The target is a heavy-metal-associated domain-containing protein from Actinomycetota.

Target sequence: MMKKVELVAEDISCNHCKMTIEKGISNVDGVSSVTVDIDAKSVSIDLDDDGTSVDALIAEMDELGYPAKLVQSS

Starting antibody Fv, numbered sequentially along each chain: VH: QVQLVQSGAEVKKPGASVKVSCKASGYTDLNRKLHWVRQAPGQGLEWMGYIRPIYGITSYHQNFKDRVTMTRDTSISTAYMELSRLRSDDTAVYYCARKTNKTTIGFAMNIWGQGTTVTVSS VL: DIVMSQSPSSLSASVGDRVTITCKSSQSLLYAGGTTDVLAWYQQKPGKSPKLLIYWASKRLSGVPDRFSGSGSGTDFTLTISSLQPEDFATYYCQQSLDPWTFGQGTKLEIK

This is the structural model for those sequences.
């Protein structure tokens, strides 16, 4: 079963940002897909159920240079 | 797999500068932060700052901001830490450290250089 | 800076003993946007560089013996060695990774 994680990183601004994030996050254990929307400054990640935690993904975003937070739903 | 090898011990006089190197051997992702941490004799660990090698972006602890410069040469996978206007209380072992290329360990550092002893004596 | 206070500063124990080391932070280590604490434990032997044992307060690094465990949350954290071995003689440091990074002052563990 896949889990979907949505992050926002305000420093996303260009295709280089997108490429850096997509490459870095795709290498994290348990990530099956990652997509950056430059205009929304968002990162959409599909995870295995046994994959890494949201906290590990946010830490990896910070390590890549794009501090992020989890999108809250209402 | 990834190993960090640091330059040799240095003896300096107060007022001088020291430049310590940290060479990565094996595969490494240059976008990851490389941290510098020091340890005075008989004391605990003190974080100095980091460099992100791919772009040379740095963040320095306030206590070192005016005296430290961190640089890199990506063509030889080597980072440098230079500390200027040395004082006797800068005598310490200086470590470079980072996390592995694959990561679920957050911000923790599981790859450390062997340390470089810098002695500052008048 | 976040102050990390370790207790005790030194400890003597026998092989086979259960040992606990505490670490208290001056503010919460809960990582923003998440549910875990950015707290790590390191082991350092004389003349050697530090070695990571525990990350995210309670996760044991692969290859670290299962007698090492971490616990706690918020501001209060504990490293436990369930059955002390001769090779566990070392100094132990906690470390927080909210910016700027700080370490506890260390706990020296001596084997009787």
């Amino acid at each position: 079963m896949m889990k979907k994680v949505e992050l926002v990183a305000e420093d996303i601004s260009c295709n280089h940002c997108k490429m850096t994030i997509e490459k870095g996050i795709s290498n994290v254990d348990g990530v099956s897909s990652v997509t950056v929307d430059i205009d929304a400054k968002s990162v959409s990640i599909d995870l295995d159920d046994d994959g890494t935690s949201v906290d590990a993904l946010i830490a990896e975003m910070d390590e890549l240079g794009y501090p992020a937070k989890l999108v809250q739903s209402s | 797999q990834v190993q960090l090898v640091q330059s040799g011990a240095e003896v300096k006089k107060p007022g001088a500068s020291v430049k310590v190197s940290c060479k990565a051997s094996g595969y490494t992702d240059l976008n990851r932060k490389l941290h510098w941490v020091r340890q005075a004799p008989g004391q605990g660990l003190e974080w100095m700052g980091y460099i992100r090698p791919i772009y040379g972006i740095t963040s320095y602890h306030q206590n070192f901001k005016d005296r430290v410069t961190m640089t890199r040469d990506t063509s030889i996978s080597t980072a440098y830490m230079e500390l200027s206007r040395l004082r006797s209380d800068d005598t310490a072992v200086y470590y470079c450290a980072r996390k592995t290329n694959k990561t679920t360990i957050g911000f923790a550092m599981n790859i450390w250089g062997q340390g470089t002893t810098v002695t500052v004596s008048s | 800076d976040i102050v990390m206070s370790q207790s005790p500063s030194s400890l003597s124990a026998s092989v086979g003993d259960r040992v606990t080391i505490t670490c208290k932070s001056s503010q919460s280590l809960l990582y923003a946007g998440g549910t875990t604490d950015v707290l790590a434990w390191y082991q350092q032997k004389p003349g050697k560089s530090p070695k990571l044992l525990i990350y995210w307060a309670s996760k044991r690094l692969s290859g670290v013996p299962d007698r090492f465990s971490g616990s706690g949350s918020g501001t209060d954290f504990t490293l436990t060695i369930s059955s002390l071995q001769p090779e566990d003689f070392a100094t132990y440091y906690c470390q927080q990774s909210l910016d700027p990074w700080t370490f506890g002052q260390g706990t020296k563990l001596e084997i009787k």

All structures and outcomes here are computed predictions, not laboratory measurements.

## Mutant 1

Q: Heavy-chain R32 forms a salt bridge with target E60, and heavy-chain R52 hydrogen-bonds to the backbone of target D62 and E63. True or false: R32N with R52Y makes a weaker binder.

A: False; predicted binding barely shifts. The E60 bridge goes, but the tyrosine lies against target E63, L64 and G65 and bonds to their backbone, perhaps compensating. The starting design remains the template, the best so far.

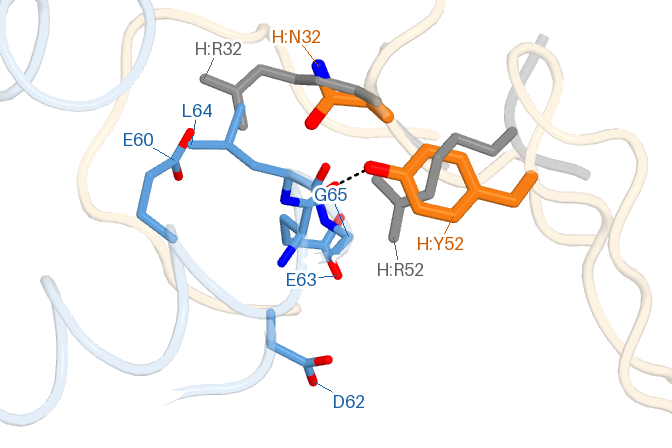
Heavy-chain R32N and R52Y near target E60 and D62 to G65, with old side chains gray, new ones orange and target residues blue. In every panel, a dashed line is a polar contact in that particular model; some don't hold up in repeat predictions, and the text doesn't count them.

## Mutant 2

Q: Heavy-chain T103 grazes target V28 and E60, while light-chain Y31 rests on target I58. Is T103K with Y31R likely to strengthen binding?

A: No, it probably weakens it. No reliable pose emerges, so the cause is unclear.

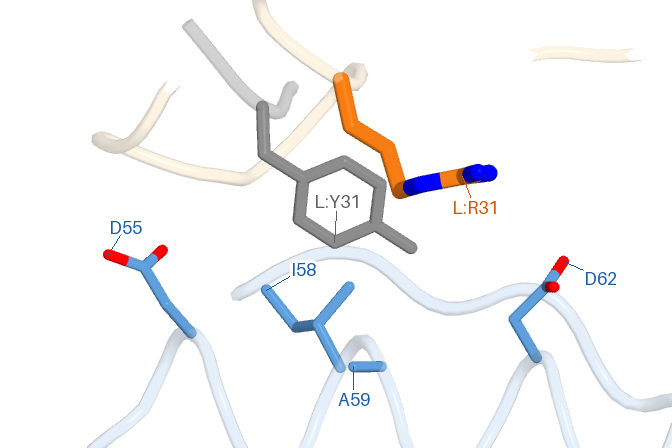
Light-chain Y31R near target D55, I58, A59 and D62.

## Mutant 3

Q: Heavy-chain K33 and K99 pair with target D62 and E60 respectively, and both touch target E63. How does binding shift, if at all, with K33H and K99R?

A: It shifts downward in the prediction, with no dependable pose. Histidine is mostly uncharged and arginine is bulkier than lysine, so either could upset a salt bridge.

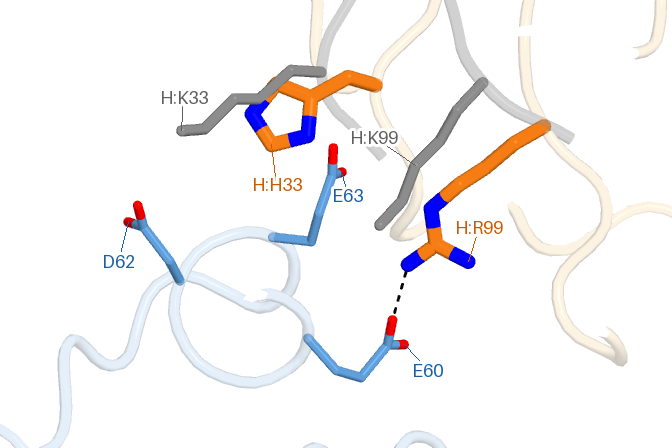
Heavy-chain K33H and K99R near target E60, D62 and E63.

## Mutant 4

Q: Heavy-chain R32 and K99 both form salt bridges with target E60. True or false: relative to the template, R32Q with K99N would favor binding.

A: False; it is predicted to disfavor binding. The pose is uncertain, but two neutral amides would plausibly leave that glutamate without a charged partner.

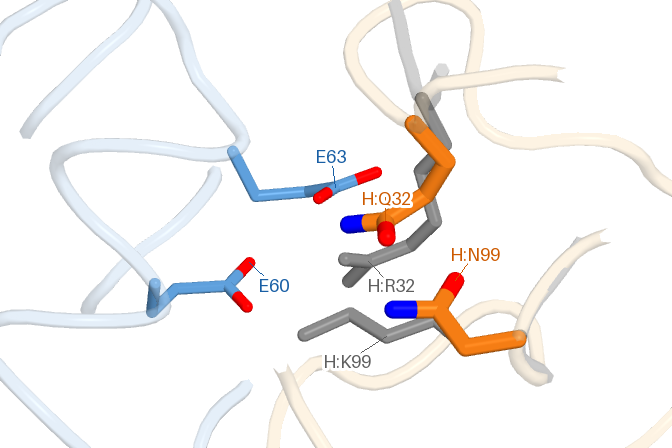
Heavy-chain R32Q and K99N, laid onto the template's pose, near target E60 and E63.

## Mutant 5

Q: Heavy-chain T103 brushes target V28 and E60, and light-chain T36 hydrogen-bonds to target D55. True or false: T103N with T36H weakens binding.

A: True, predicted binding weakens. Histidine may be too bulky beside the aspartate, though without a trustworthy pose neither mutation can be blamed.

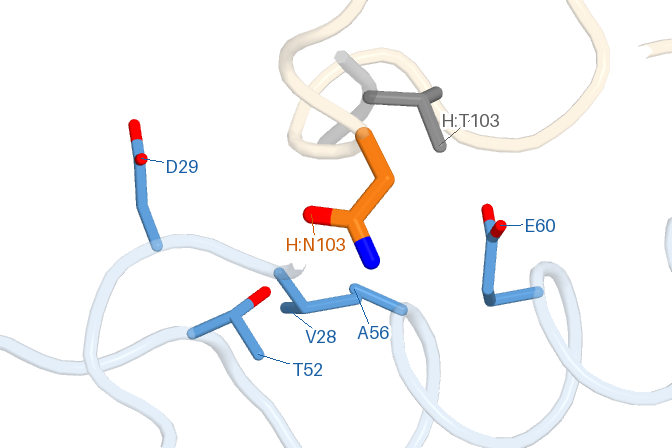
Heavy-chain T103N near target V28, D29, T52, A56 and E60.

## Mutant 6

Q: Heavy-chain R52 bonds to the backbone of target D62 and E63, and heavy-chain F107 sits against target A59 and D62. Is R52K with F107L likely to strengthen binding?

A: No, it is predicted to be neutral. Lysine bonds to the backbone of target E63 and L64, and leucine still meets target A59. Similar chemistry seems to suffice, and the template stays.

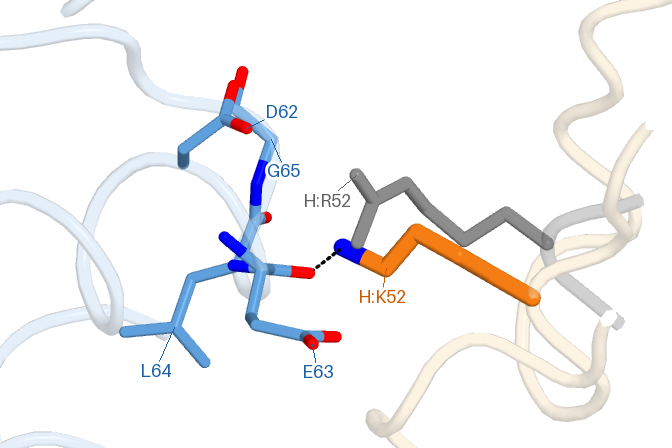
Heavy-chain R52K near target D62 to G65.

## Mutant 7

Q: Heavy-chain T104 skims target T52 and A56, while light-chain T36 hydrogen-bonds to target D55. How does binding respond to T104P with T36S?

A: Predicted binding shifts upward, and this becomes the template. Proline nestles against target V28, while serine keeps the D55 bonds. Proline may add nonpolar contact and stiffen its loop, though the two mutations cannot be separated.

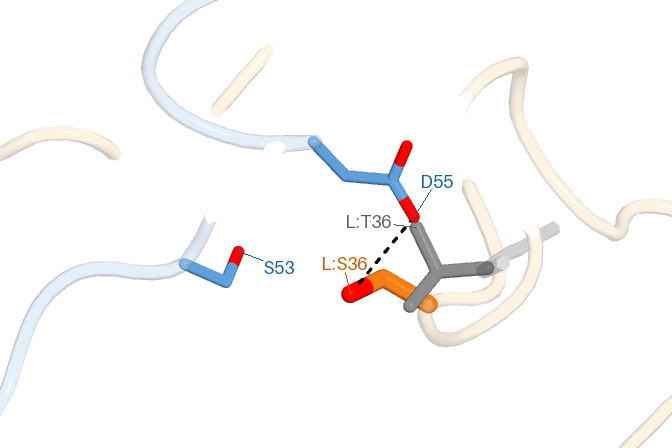
Light-chain T36S near target S53 and D55.

## Mutant 8

Q: Heavy-chain R32 pairs with target E60, and light-chain W56 covers target D55, A56 and A59. True or false: R32F with W56F would favor binding.

A: False; modelled binding is about the same, so neither is kept. Heavy-chain F32 trades the salt bridge for contact with target E63. Light-chain F56 still covers target D55 and A56, suggesting that a smaller nonpolar ring can serve.

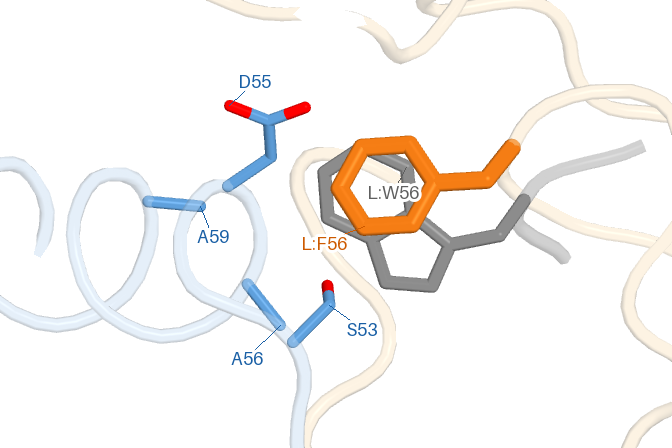
Light-chain W56F near target S53, D55, A56 and A59.

## Mutant 9

Q: Heavy-chain K33 pairs with target D62, and heavy-chain K102 just reaches target N27, V28 and D29. True or false: K33R with K102Y makes a weaker binder.

A: False, it is predicted to be stronger, and both mutations carry forward. Arginine bridges target D62 and E63, while tyrosine lies on target G24 and N27. Arginine's broad charged tip may suit adjacent acids, though either mutation could contribute.

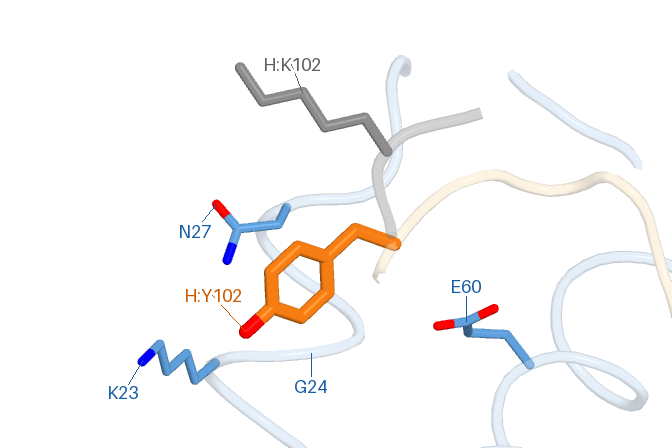
Heavy-chain K102Y near target K23, G24, N27 and E60.

## Mutant 10

Q: Heavy-chain F107 contacts target A59, D62 and E63, and light-chain W56 covers target D55, A56 and A59. Is F107I with W56Y likely to strengthen binding?

A: No, it probably weakens it greatly, and no convincing pose remains. Leucine and phenylalanine are tolerated at these respective positions, so isoleucine's branching near the backbone or tyrosine's hydroxyl may fit poorly against the target helix.

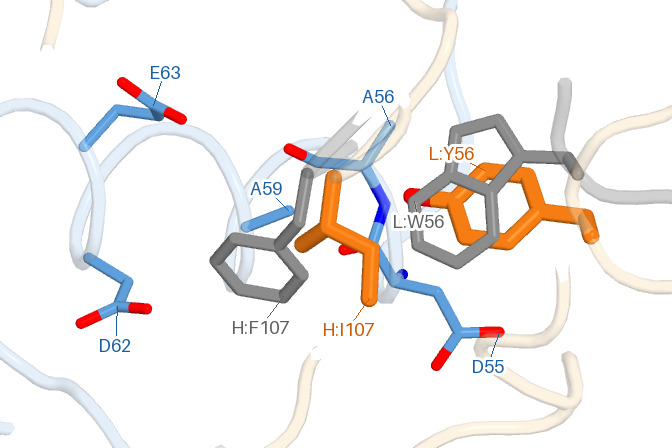
Heavy-chain F107I and light-chain W56Y near target D55, A56, A59, D62 and E63.

## Mutant 11

Q: Heavy-chain Y102 lies on target G24 and N27, and light-chain T35 bonds through its backbone to target D55. Does binding shift with Y102N and T35S?

A: It hardly shifts in the prediction, and the template stands. Asparagine still touches target N27. Serine keeps the backbone bond, which presumably depends little on the side chain.

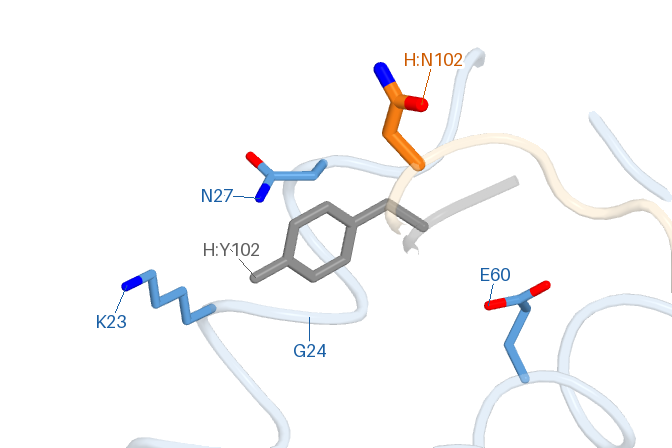
Heavy-chain Y102N near target K23, G24, N27 and E60.

## Mutant 12

Q: Heavy-chain N31 touches target L64 and bonds to its backbone, while heavy-chain F107 contacts target A59, D62 and E63. True or false: N31L with F107L would favor binding.

A: False; predicted binding is essentially unaffected, and neither is kept. Heavy-chain L31 loses the hydrogen bond, suggesting it is dispensable, while heavy-chain L107 still covers target A59 and E63.

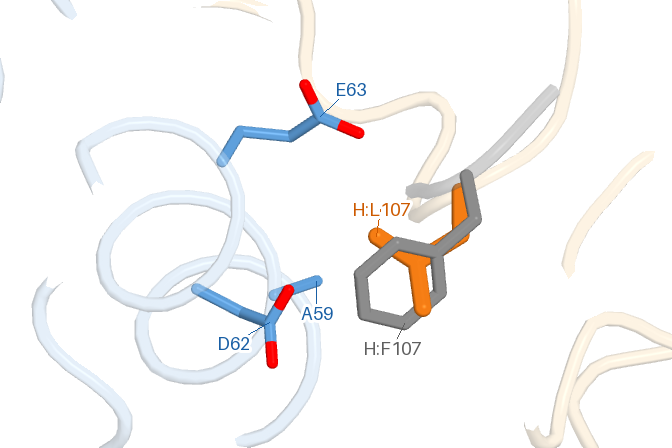
Heavy-chain F107L near target A59, D62 and E63.

## Mutant 13

Q: Heavy-chain R52 now pairs with target D62 besides bonding to the target backbone, and light-chain W56 covers target D55, A56 and A59. True or false: R52N with W56Y weakens binding.

A: True, predicted binding becomes far weaker, with no credible pose. A second steep drop casts suspicion on light-chain W56Y, although asparagine may also be too short to replace the arginine.

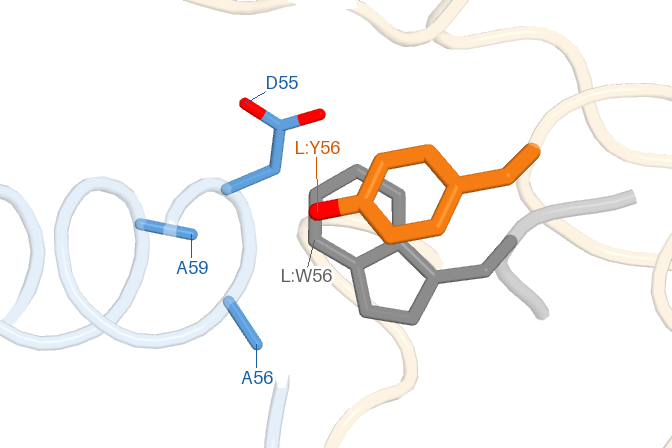
Light-chain W56Y near target D55, A56 and A59.

## Mutant 14

Q: Heavy-chain Y102 rests on target G24 and N27, and light-chain W56 on target D55, A56 and A59. Is Y102Q with W56N likely to strengthen binding?

A: No, it is expected to weaken it sharply, and the pose is unresolved. Heavy-chain position 102 accepts an amide in mutant 11, so losing the ring over the target's alanines is the likelier cause.

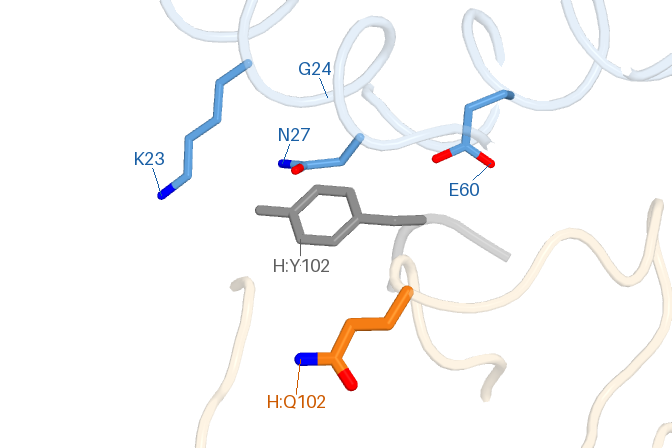
Heavy-chain Y102Q, laid onto the template's pose, near target K23, G24, N27 and E60.

## Mutant 15

Q: Heavy-chain Y102 meets target G24 and N27, and heavy-chain G106 lightly touches target A59 and E63. How does binding shift, if at all, with Y102N and G106S?

A: Predicted binding falls steeply, leaving no reliable pose. Since Y102N is tolerated in mutant 11, G106S is the main suspect. The loop may need glycine's small size or flexibility.

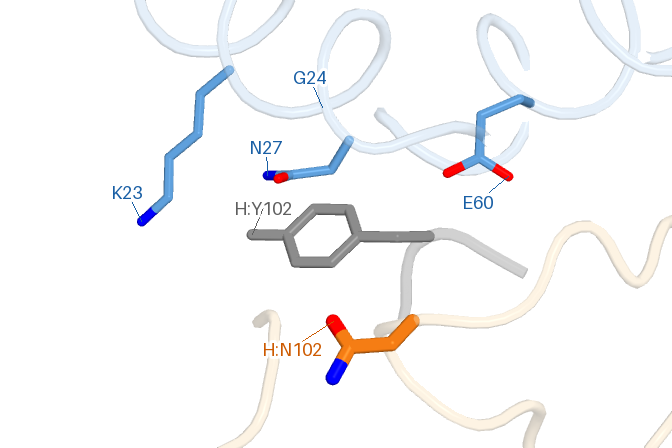
Heavy-chain Y102N, laid onto the template's pose, near target K23, G24, N27 and E60.

## Mutant 16

Q: Heavy-chain N31 bonds to the backbone of target L64, and heavy-chain Y102 lies on target G24 and N27. True or false: N31D with Y102K would favor binding.

A: True, according to the prediction, and this becomes the template. Aspartate touches target L64 without the hydrogen bond, and the restored lysine bonds backbone to backbone with target D29. Heavy-chain R32 gains a bond to the backbone of target G24, and both it and heavy-chain R33 press on target E63. The loops may simply settle better.

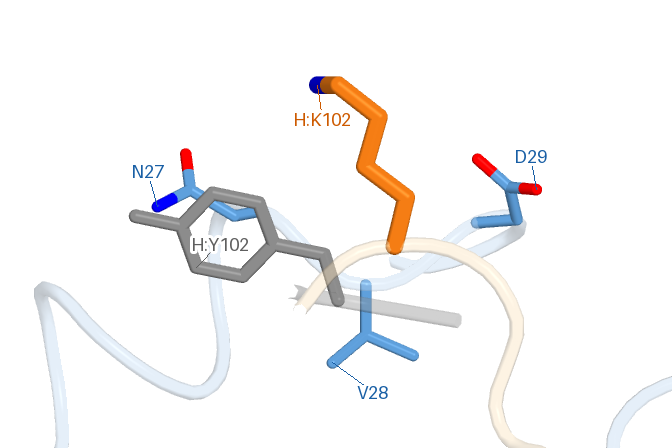
Heavy-chain Y102K near target N27, V28 and D29, with the previous template laid onto the new pose.

## Mutant 17

Q: Heavy-chain R32 pairs with target E60 and contacts target G24, E63 and L64, while light-chain S36 hydrogen-bonds to target D55. True or false: R32I with S36H makes a weaker binder.

A: True, it is predicted to be weaker. Histidine keeps the D55 bonds, but isoleucine touches only target E63, and heavy-chain R52 loses its salt bridge. Those losses may matter, yet earlier templates tolerate replacing heavy-chain R32, and both mutants with light-chain H36 fare worse, so the cause stays open.

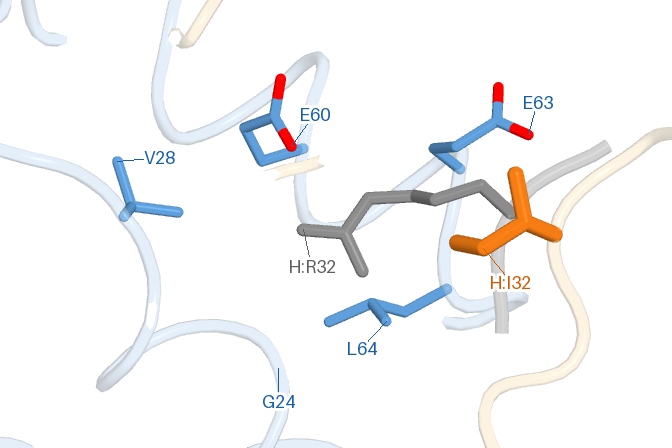
Heavy-chain R32I near target G24, V28, E60, E63 and L64.

## What this target wants

Mutant 16 is the best of the series, with predicted binding far better than the start. It carries heavy-chain N31D, K33R and T104P, plus light-chain T36S.

Its sequence: VH: QVQLVQSGAEVKKPGASVKVSCKASGYTDLDRRLHWVRQAPGQGLEWMGYIRPIYGITSYHQNFKDRVTMTRDTSISTAYMELSRLRSDDTAVYYCARKTNKTPIGFAMNIWGQGTTVTVSS VL: DIVMSQSPSSLSASVGDRVTITCKSSQSLLYAGGTSDVLAWYQQKPGKSPKLLIYWASKRLSGVPDRFSGSGSGTDFTLTISSLQPEDFATYYCQQSLDPWTFGQGTKLEIK

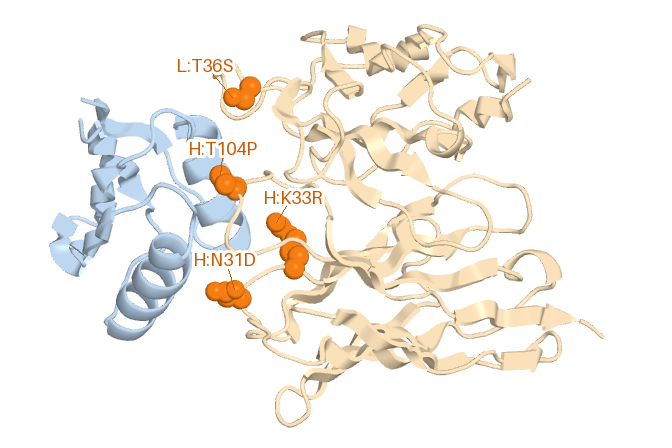
The final complex, with the target pale blue, the binder pale orange and side chains that differ from the start as orange spheres.

The predictions favor long, positive side chains facing the target's acidic helix: heavy-chain R32 and K99 at target E60, and heavy-chain R33 and R52 at target D62 and E63. Heavy-chain positions 32 and 52 accept some substitutes, while both mutants replacing heavy-chain K99 lose ground.

They also favor nonpolar cover around target A56 and A59, from tryptophan or phenylalanine at light-chain 56 and phenylalanine or leucine at heavy-chain 107. Alongside these, heavy-chain P104 meets target V28, light-chain Y31 meets target I58, and a small hydroxyl side chain at light-chain 36 suits target D55. Heavy-chain positions 31 and 102 are more permissive.

Because the mutations come in pairs, individual warnings are tentative. The predictions argue most against tyrosine or asparagine at light-chain 56 and serine at heavy-chain 106, followed by histidine at light-chain 36 and removing both positive partners of target E60.